Target, a BrnT family toxin from the Terrabacteria group: MVYTDIQQWRCLVYIESLEIDDHILDKIETKHGITFEEVEEACLSDRRHIRRSREGLYKLFSQTAAGRYVLVVLVYLGSGNWKVVTAREMTDMERRLYSKATGGE

Starting binder, a nanobody: EVQLVESGGGLVQPGGSLRLSCAASGYSISNFLVGWYRQAPGKGREFVAAISYDGDTVYADSVKGRFTISRDNSKNTVYLQMNSLRAEDTAVYYCAADDEFDPDKSYWGQGTQVTVSS

A model of the two together, with the target as the first chain:
Amino acid sequence: MVYTDIQQWRCLVYIESLEIDDHILDKIETKHGITFEEVEEACLSDRRHIRRSREGLYKLFSQTAAGRYVLVVLVYLGSGNWKVVTAREMTDMERRLYSKATGGE
Amino acid sequence: EVQLVESGGGLVQPGGSLRLSCAASGYSISNFLVGWYRQAPGKGREFVAAISYDGDTVYADSVKGRFTISRDNSKNTVYLQMNSLRAEDTAVYYCAADDEFDPDKSYWGQGTQVTVSS
């Protein structure tokens, strides 16, 4: 798996590794049609927009290489290690907020 | 059981103002992305405005500068302040709430009528 140091001018998020439990992987593929490769693409994308959430969770709004609008929910495990809690397509309101945040589109 | 109840609709003249409220019960809206959609007779549902869990907002171009969305988590309520109303703003306005994480936890109100007429 490809891991990278992700830094943003507003939010310095470093990702050394991503973990996903097998049952979560099955869920996102079966229910949402999202592969782990797409999750990795989203997390490495220059188009990602990361928001801190409550209880140590982070919401990563991004597009896959194919242009698919996705939300990846992450928990920080420390030392640049993150766990994928879920991934899904963005809702209509989420896409509108994301487009405003990433370029006004 | 989560319920969204819109209020504040009515009849108003062009150039007038109304404030819509979306009051939630059975769940805290602090965990929701909340917005307003509207539907005029014979047309599809149209996005109006949304406010995120942390207060970021987005507006449809047709209402930008005239409408303001806000939230008051202590009252479990989201508001839509509508100024400089026009005839084309006539519609049923629906409050929508998306759960922060689970898209299957999305809720809609029953709607409130706004009529802009001389």

The site on the target has a helical part, including M93, E94, R96, L97 and K100, and a set of strands carrying R51, R54, K59 and R88 along with the nonpolar L57 and V73. Numbering runs sequentially along each chain rather than by an antibody scheme.

All structures and outcomes here are computed, not measured. Each step edits the binder and compares it with the baseline, the best design so far. Edits carry forward only when they improve on it.

## Step 1: Position 103

Will the target be bound less tightly after P103->N?

Prediction: No, about as tightly. In the binder's CDR3, proline rests against target R88, and asparagine does the same, while binder F101 adds a contact with target S53. The proline ring appears dispensable, but with nothing gained overall, P103 stays.

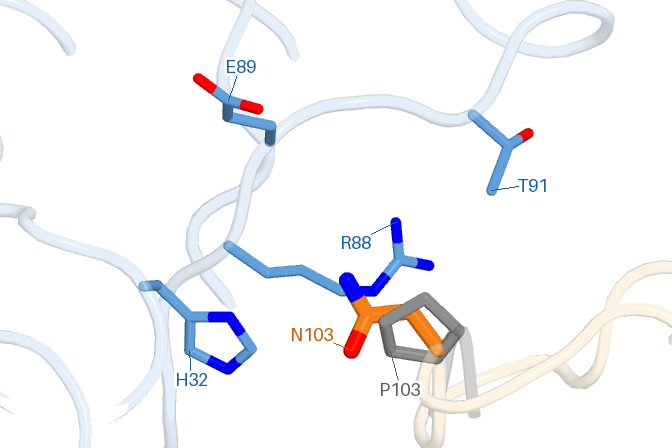
P103->N near target H32, R88, E89 and T91, with the old side chain gray, the new one orange and target residues blue. Each close-up shows one of several predicted models, with close polar atoms joined by dashes; the text follows the consensus of the predictions, so the two can differ.

## Step 2: Positions 33 and 100

Does L33->G + E100->Q give the target a stronger partner than the baseline?

Prediction: No, a weaker one. L33 in CDR1 lies against target M93, E94 and L97, whereas glycine only grazes M93. In CDR3, glutamine still meets target K59 and gains a backbone hydrogen bond with target R88, but loses glutamate's salt bridge to that lysine and its hydrogen bond to target S53. Lost bulk, lost charge or both could be responsible.

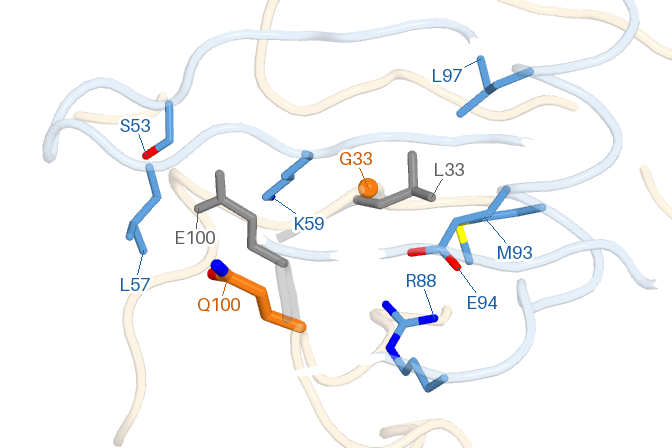
L33->G + E100->Q with target S53, K59, R88, M93, E94 and L97.

## Step 3: Positions 98 and 100

After D98->I + E100->M, does binding to the target go down?

Prediction: Yes, it goes down. Both nonpolar CDR3 replacements stay against their target neighbors, but the hydrogen bonds to target T91 and S53 disappear, as does the salt bridge to target K59. Filling the space is probably not enough where the target offers polar partners.

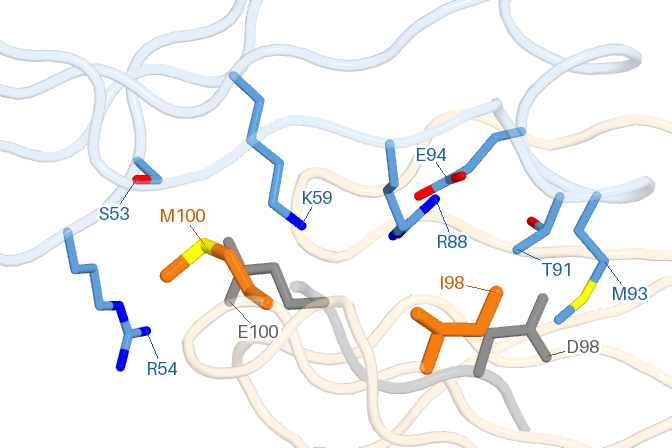
D98->I + E100->M with target S53, K59, T91 and M93.

## Step 4: Positions 32 and 58

Would the F32->L + V58->T variant bind better or worse than the baseline?

Prediction: Worse. V58 in CDR2 sits against target R96, L97 and K100; threonine, similar in shape but more polar, loses the lysine. Binder position 32 has no steady target contact either way, although it might support the shape of CDR1. We cannot separate the two effects.

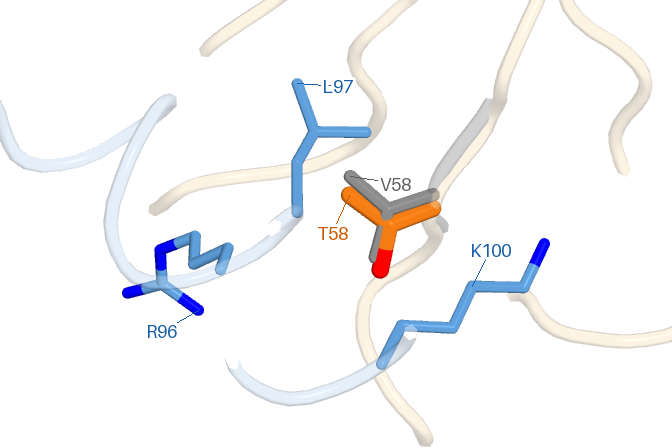
V58->T with target R96, L97 and K100.

## Step 5: Positions 103 and 104

Will the target be held less tightly after P103->A + D104->N?

Prediction: No, about equally tightly. Alanine keeps proline's contact with target R88. Next along CDR3, neutral asparagine gives up the salt bridge to target K31, which suggests that this bridge contributes little.

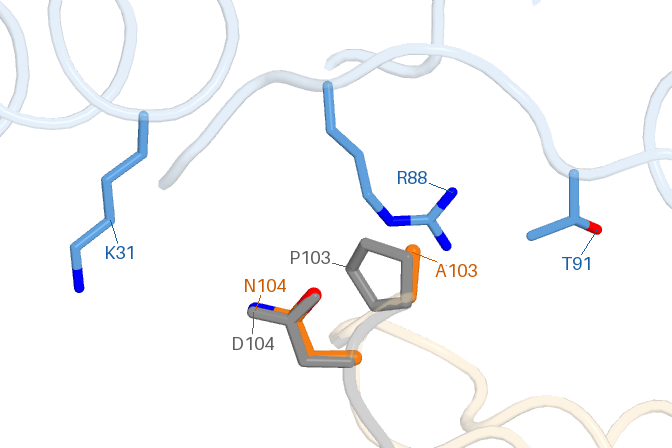
P103->A + D104->N with target K31, R88 and T91.

## Step 6: Position 52

Does S52->D make the nanobody a stronger partner?

Prediction: No, an equivalent one. This CDR2 serine only brushes target R51 and L97, while aspartate forms a salt bridge with the arginine. Binder D54 and D56 already pair with it, so another acid may have little to add there.

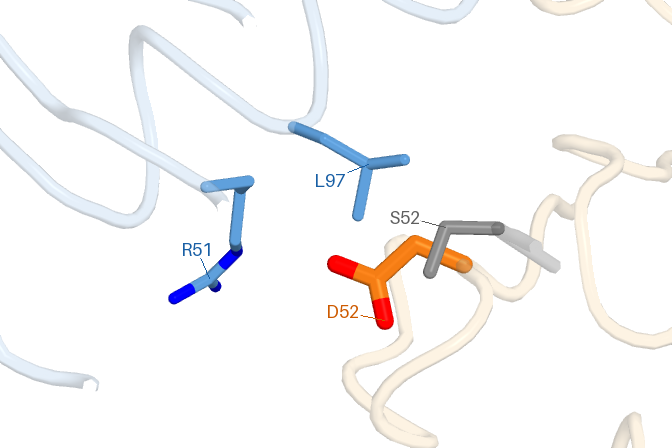
S52->D with target R51 and L97.

## Step 7: Positions 54 and 98

Does binding fall after D54->G + D98->W?

Prediction: Yes, steeply. In the baseline, binder D54 pairs with target R51, and binder D98 hydrogen-bonds to target T91 beside M93. The variant cannot be placed reliably on the target, so its contacts are unknown. Removing a CDR2 charge and crowding CDR3 with tryptophan are plausible causes, but only guesses.

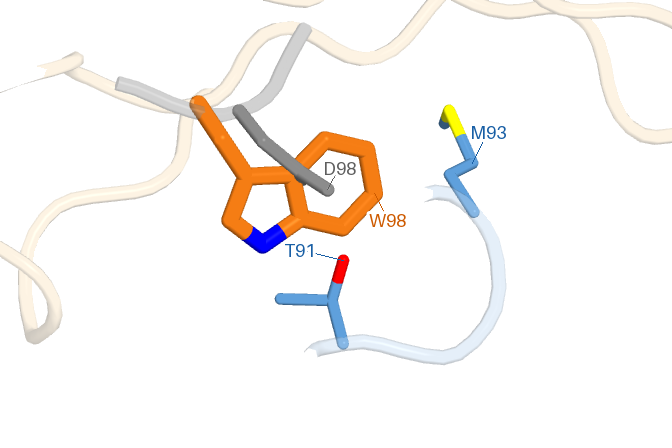
D98->W with target T91 and M93.

## Step 8: Positions 98 and 101

Would D98->E + F101->L bind better or worse than the baseline?

Prediction: Better. Glutamate preserves the hydrogen bond to target T91 and the contact with M93, despite approaching the like charge of target E94. Leucine keeps phenylalanine's contacts with target K59 and V73 and trades target L57 for R54. Binder D99 also gains a salt bridge to that arginine.

CDR3 may be settling more comfortably against the strands, though neither edit can be credited alone. Both enter the baseline.

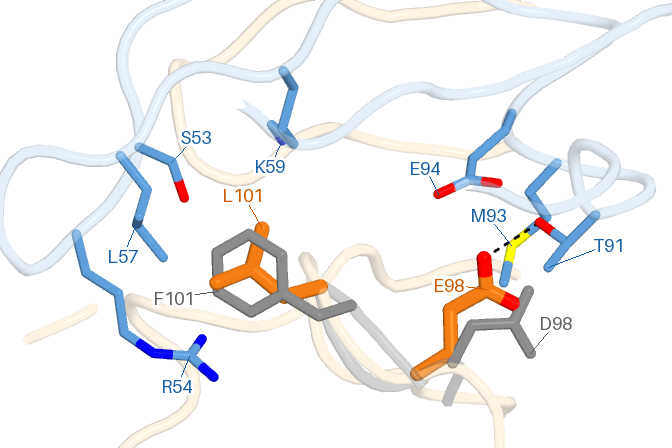
D98->E + F101->L with target R54, L57, K59, T91, M93 and E94.

## Step 9: Positions 52 and 96

Does S52->F + A96->E give the target a stronger partner?

Prediction: No, a weaker one. Phenylalanine reaches target M93 and L97, where serine hardly made contact, but binder L33 and V58 both lose touch with that leucine. The ring may simply displace its neighbors. Binder position 96 only skims target M93 before and after, so its new charge finds no partner across the interface.

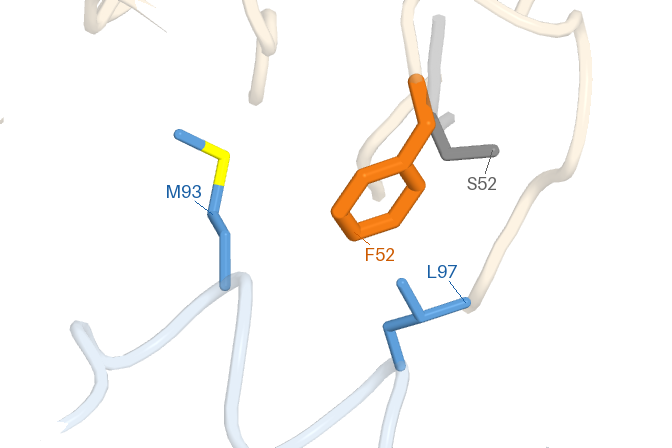
S52->F with target M93 and L97.

## Step 10: Position 33

Will the target be bound less tightly after L33->I?

Prediction: No, more tightly. Isoleucine keeps target M93 and E94 but releases L97. Binder D56 now touches that leucine and forms a salt bridge with target K100, while binder E100 gains a backbone hydrogen bond with target K59.

Moving the side chain's branch closer to the backbone seems to improve the fit of the neighboring loops. I33 joins the baseline.

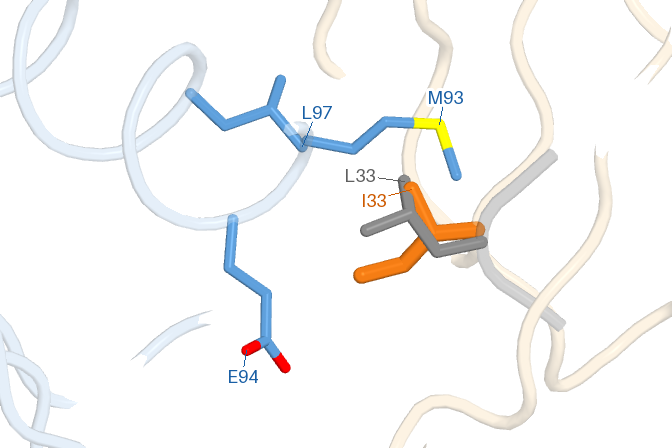
L33->I with target M93, E94 and L97.

## Step 11: Positions 99 and 101

After D99->N + L101->D, does binding go down?

Prediction: Yes, it drops. Asparagine loses the salt bridge to target R54, and the new aspartate takes it over. However, leucine's contacts with target K59 and V73 vanish, along with its backbone hydrogen bond to target R88. Relocating the charge apparently cannot make up for that nonpolar fit.

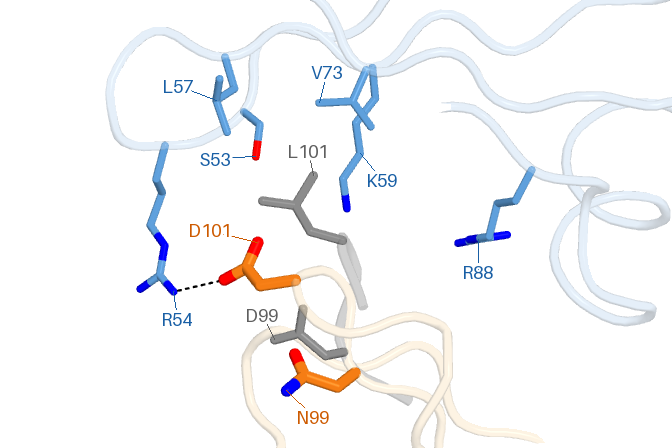
D99->N + L101->D with target R54, K59, V73 and R88.

## Step 12: Position 52

Would the S52->E variant bind better or worse than the baseline?

Prediction: Neither; about the same. Serine only grazes target L97, whereas glutamate lies against it and forms salt bridges with target R51 and K59. Binder D56 loses its own contact with that leucine. The cost of drawing a charge out of water may offset the new bridges, and the baseline keeps serine.

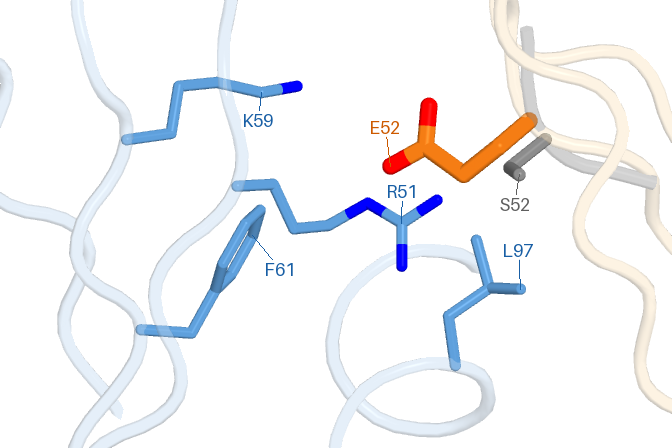
S52->E with target R51, K59, F61 and L97.

## Step 13: Positions 53 and 101

Will the target be held less tightly after Y53->Q + L101->M?

Prediction: Yes, less tightly. In this baseline, Y53 of CDR2 hydrogen-bonds to the backbone of target R52; glutamine merely brushes target K59. Methionine retains target R54 but loses leucine's contacts with K59, V73 and R88. A branched side chain may suit that patch better, though either edit could contribute.

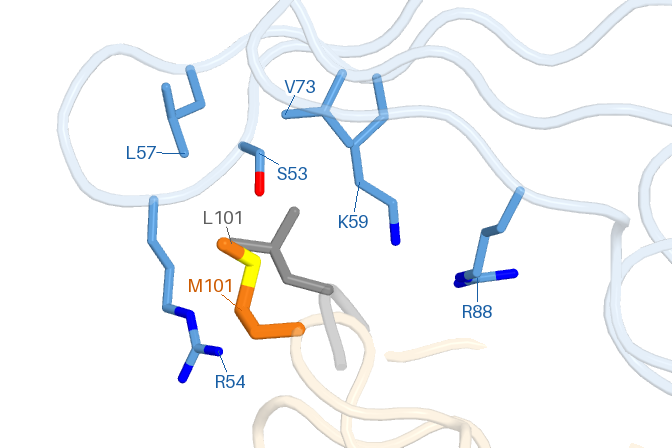
L101->M with target R54, K59, V73 and R88.

## Step 14: Positions 52 and 53

Does S52->E + Y53->T give the target a stronger partner?

Prediction: Yes, a stronger partner. Glutamate again bridges target R51 and K59. Threonine gives up tyrosine's hydrogen bond to target R52 and scarcely reaches K59. Binder E100 settles against target S53, and its backbone hydrogen bond switches from target K59 to R88.

S52->E alone made no difference on this same baseline, so threonine matters when glutamate is present. Perhaps a smaller neighbor lets the charges sit better; whether it would help alone is untested. Both edits carry forward.

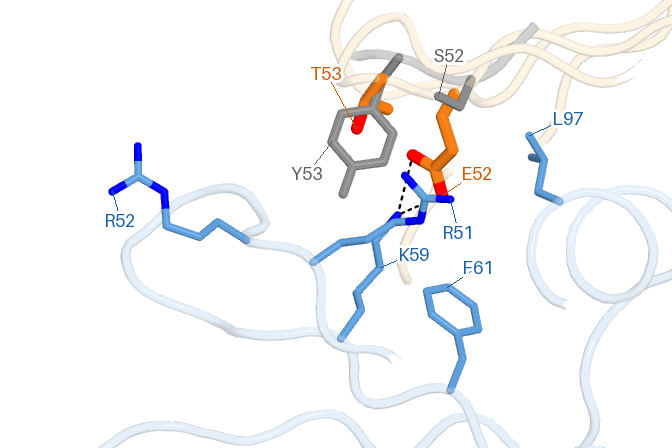
S52->E + Y53->T with target R51, R52, K59 and L97.

## Step 15: Position 100

Does binding decline after E100->D?

Prediction: No, it stays level. The shorter acid keeps glutamate's hydrogen bond to target S53 and its salt bridges with target R54 and K59. Length appears negotiable here when the carboxylate remains. The baseline retains E100.

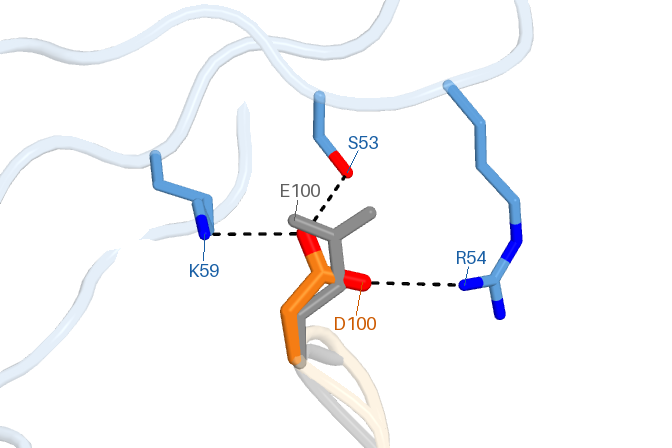
E100->D with target S53, R54 and K59.

## Step 16: Positions 34 and 104

Would V34->D + D104->F bind better or worse than the baseline?

Prediction: Far worse. Phenylalanine loses the salt bridge to target K31, but that loss was tolerated in step 5. Position 34 in CDR1 hardly meets target M93 as either residue, so direct contacts explain little. This position usually faces into a nanobody's core, where a charge could disturb the fold.

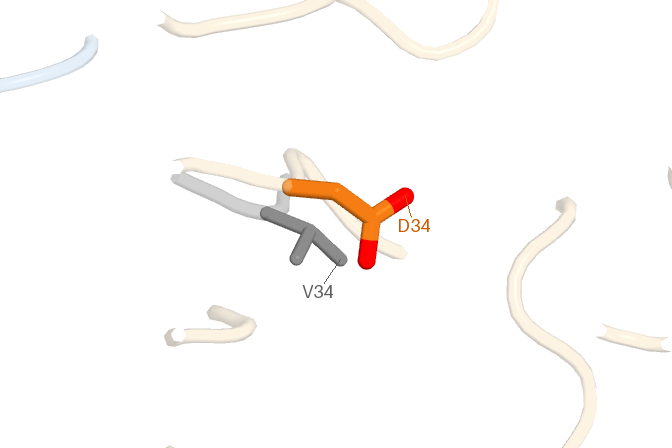
V34->D, with no target residue near enough to be drawn.

## Step 17: Position 104

Will the target be bound less tightly after D104->Y?

Prediction: No, about as tightly. The salt bridge to target K31 goes, and tyrosine finds no lasting contact. Tolerance of an aromatic ring here points toward V34->D as the likelier problem in step 16. Binder D104 stays.

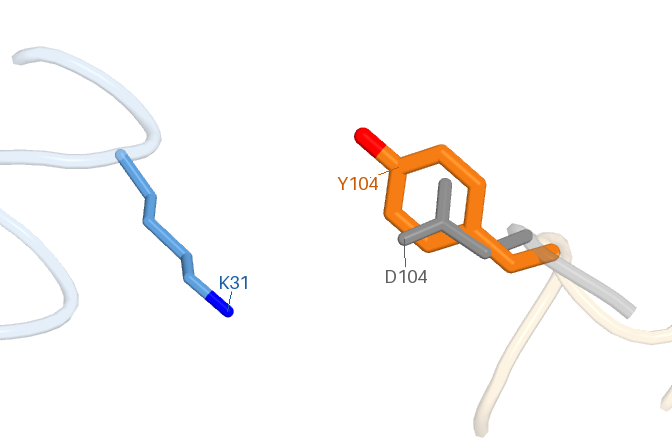
D104->Y with target K31.

## Step 18: Positions 34 and 54

Does V34->P + D54->F make the nanobody a stronger partner?

Prediction: No, a much weaker one. Phenylalanine lies against target R51 and R52 but cannot replace aspartate's salt bridge to the former. Proline, like valine, only grazes target M93, yet binder I33 loses target E94 and binder E52 loses its bridge to target K59. Proline may distort the backbone beneath the loops, though the lost charge could also matter.

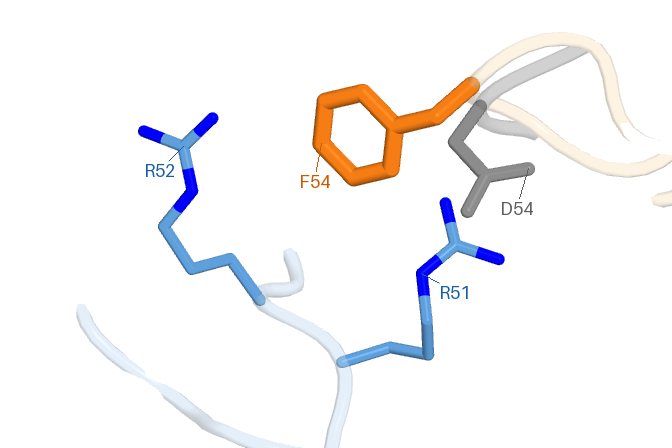
D54->F with target R51 and R52.

## What the target wants

The best design carries L33->I + S52->E + Y53->T + D98->E + F101->L. It is predicted to bind far better than the start, with a confidently modelled interface.

Its sequence: EVQLVESGGGLVQPGGSLRLSCAASGYSISNFIVGWYRQAPGKGREFVAAIETDGDTVYADSVKGRFTISRDNSKNTVYLQMNSLRAEDTAVYYCAAEDELDPDKSYWGQGTQVTVSS

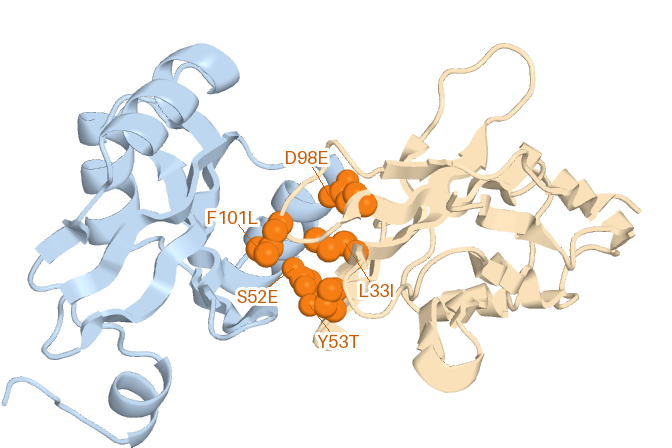
The whole final complex, with the target pale blue, the binder pale orange and side chains that differ from the start as orange spheres.

Against the target's basic strands, the predictions favor acidic side chains. Binder E52, D54 and D56 surround target R51, binder D99 pairs with target R54, and either acid at binder position 100 reaches target R54 and K59. The glutamate at 52 is favored when the smaller threonine sits at 53.

Against the helix, they favor nonpolar contact, with isoleucine at binder position 33 and valine at 58, alongside the unedited framework residues Y37 and F47. In CDR3, the preferred pair is glutamate at 98, hydrogen-bonded to target T91, and leucine at 101, against target V73. Binder positions 103 and 104 tolerate change.

The predictions argue against aspartate or proline at binder position 34, glycine at 33, bulky rings at 52 or 98, and removing the acids at 54 and 98 through 100, although these warnings all come from paired edits. They also show that an added salt bridge need not help, so judge each one together with the fit of its neighbors.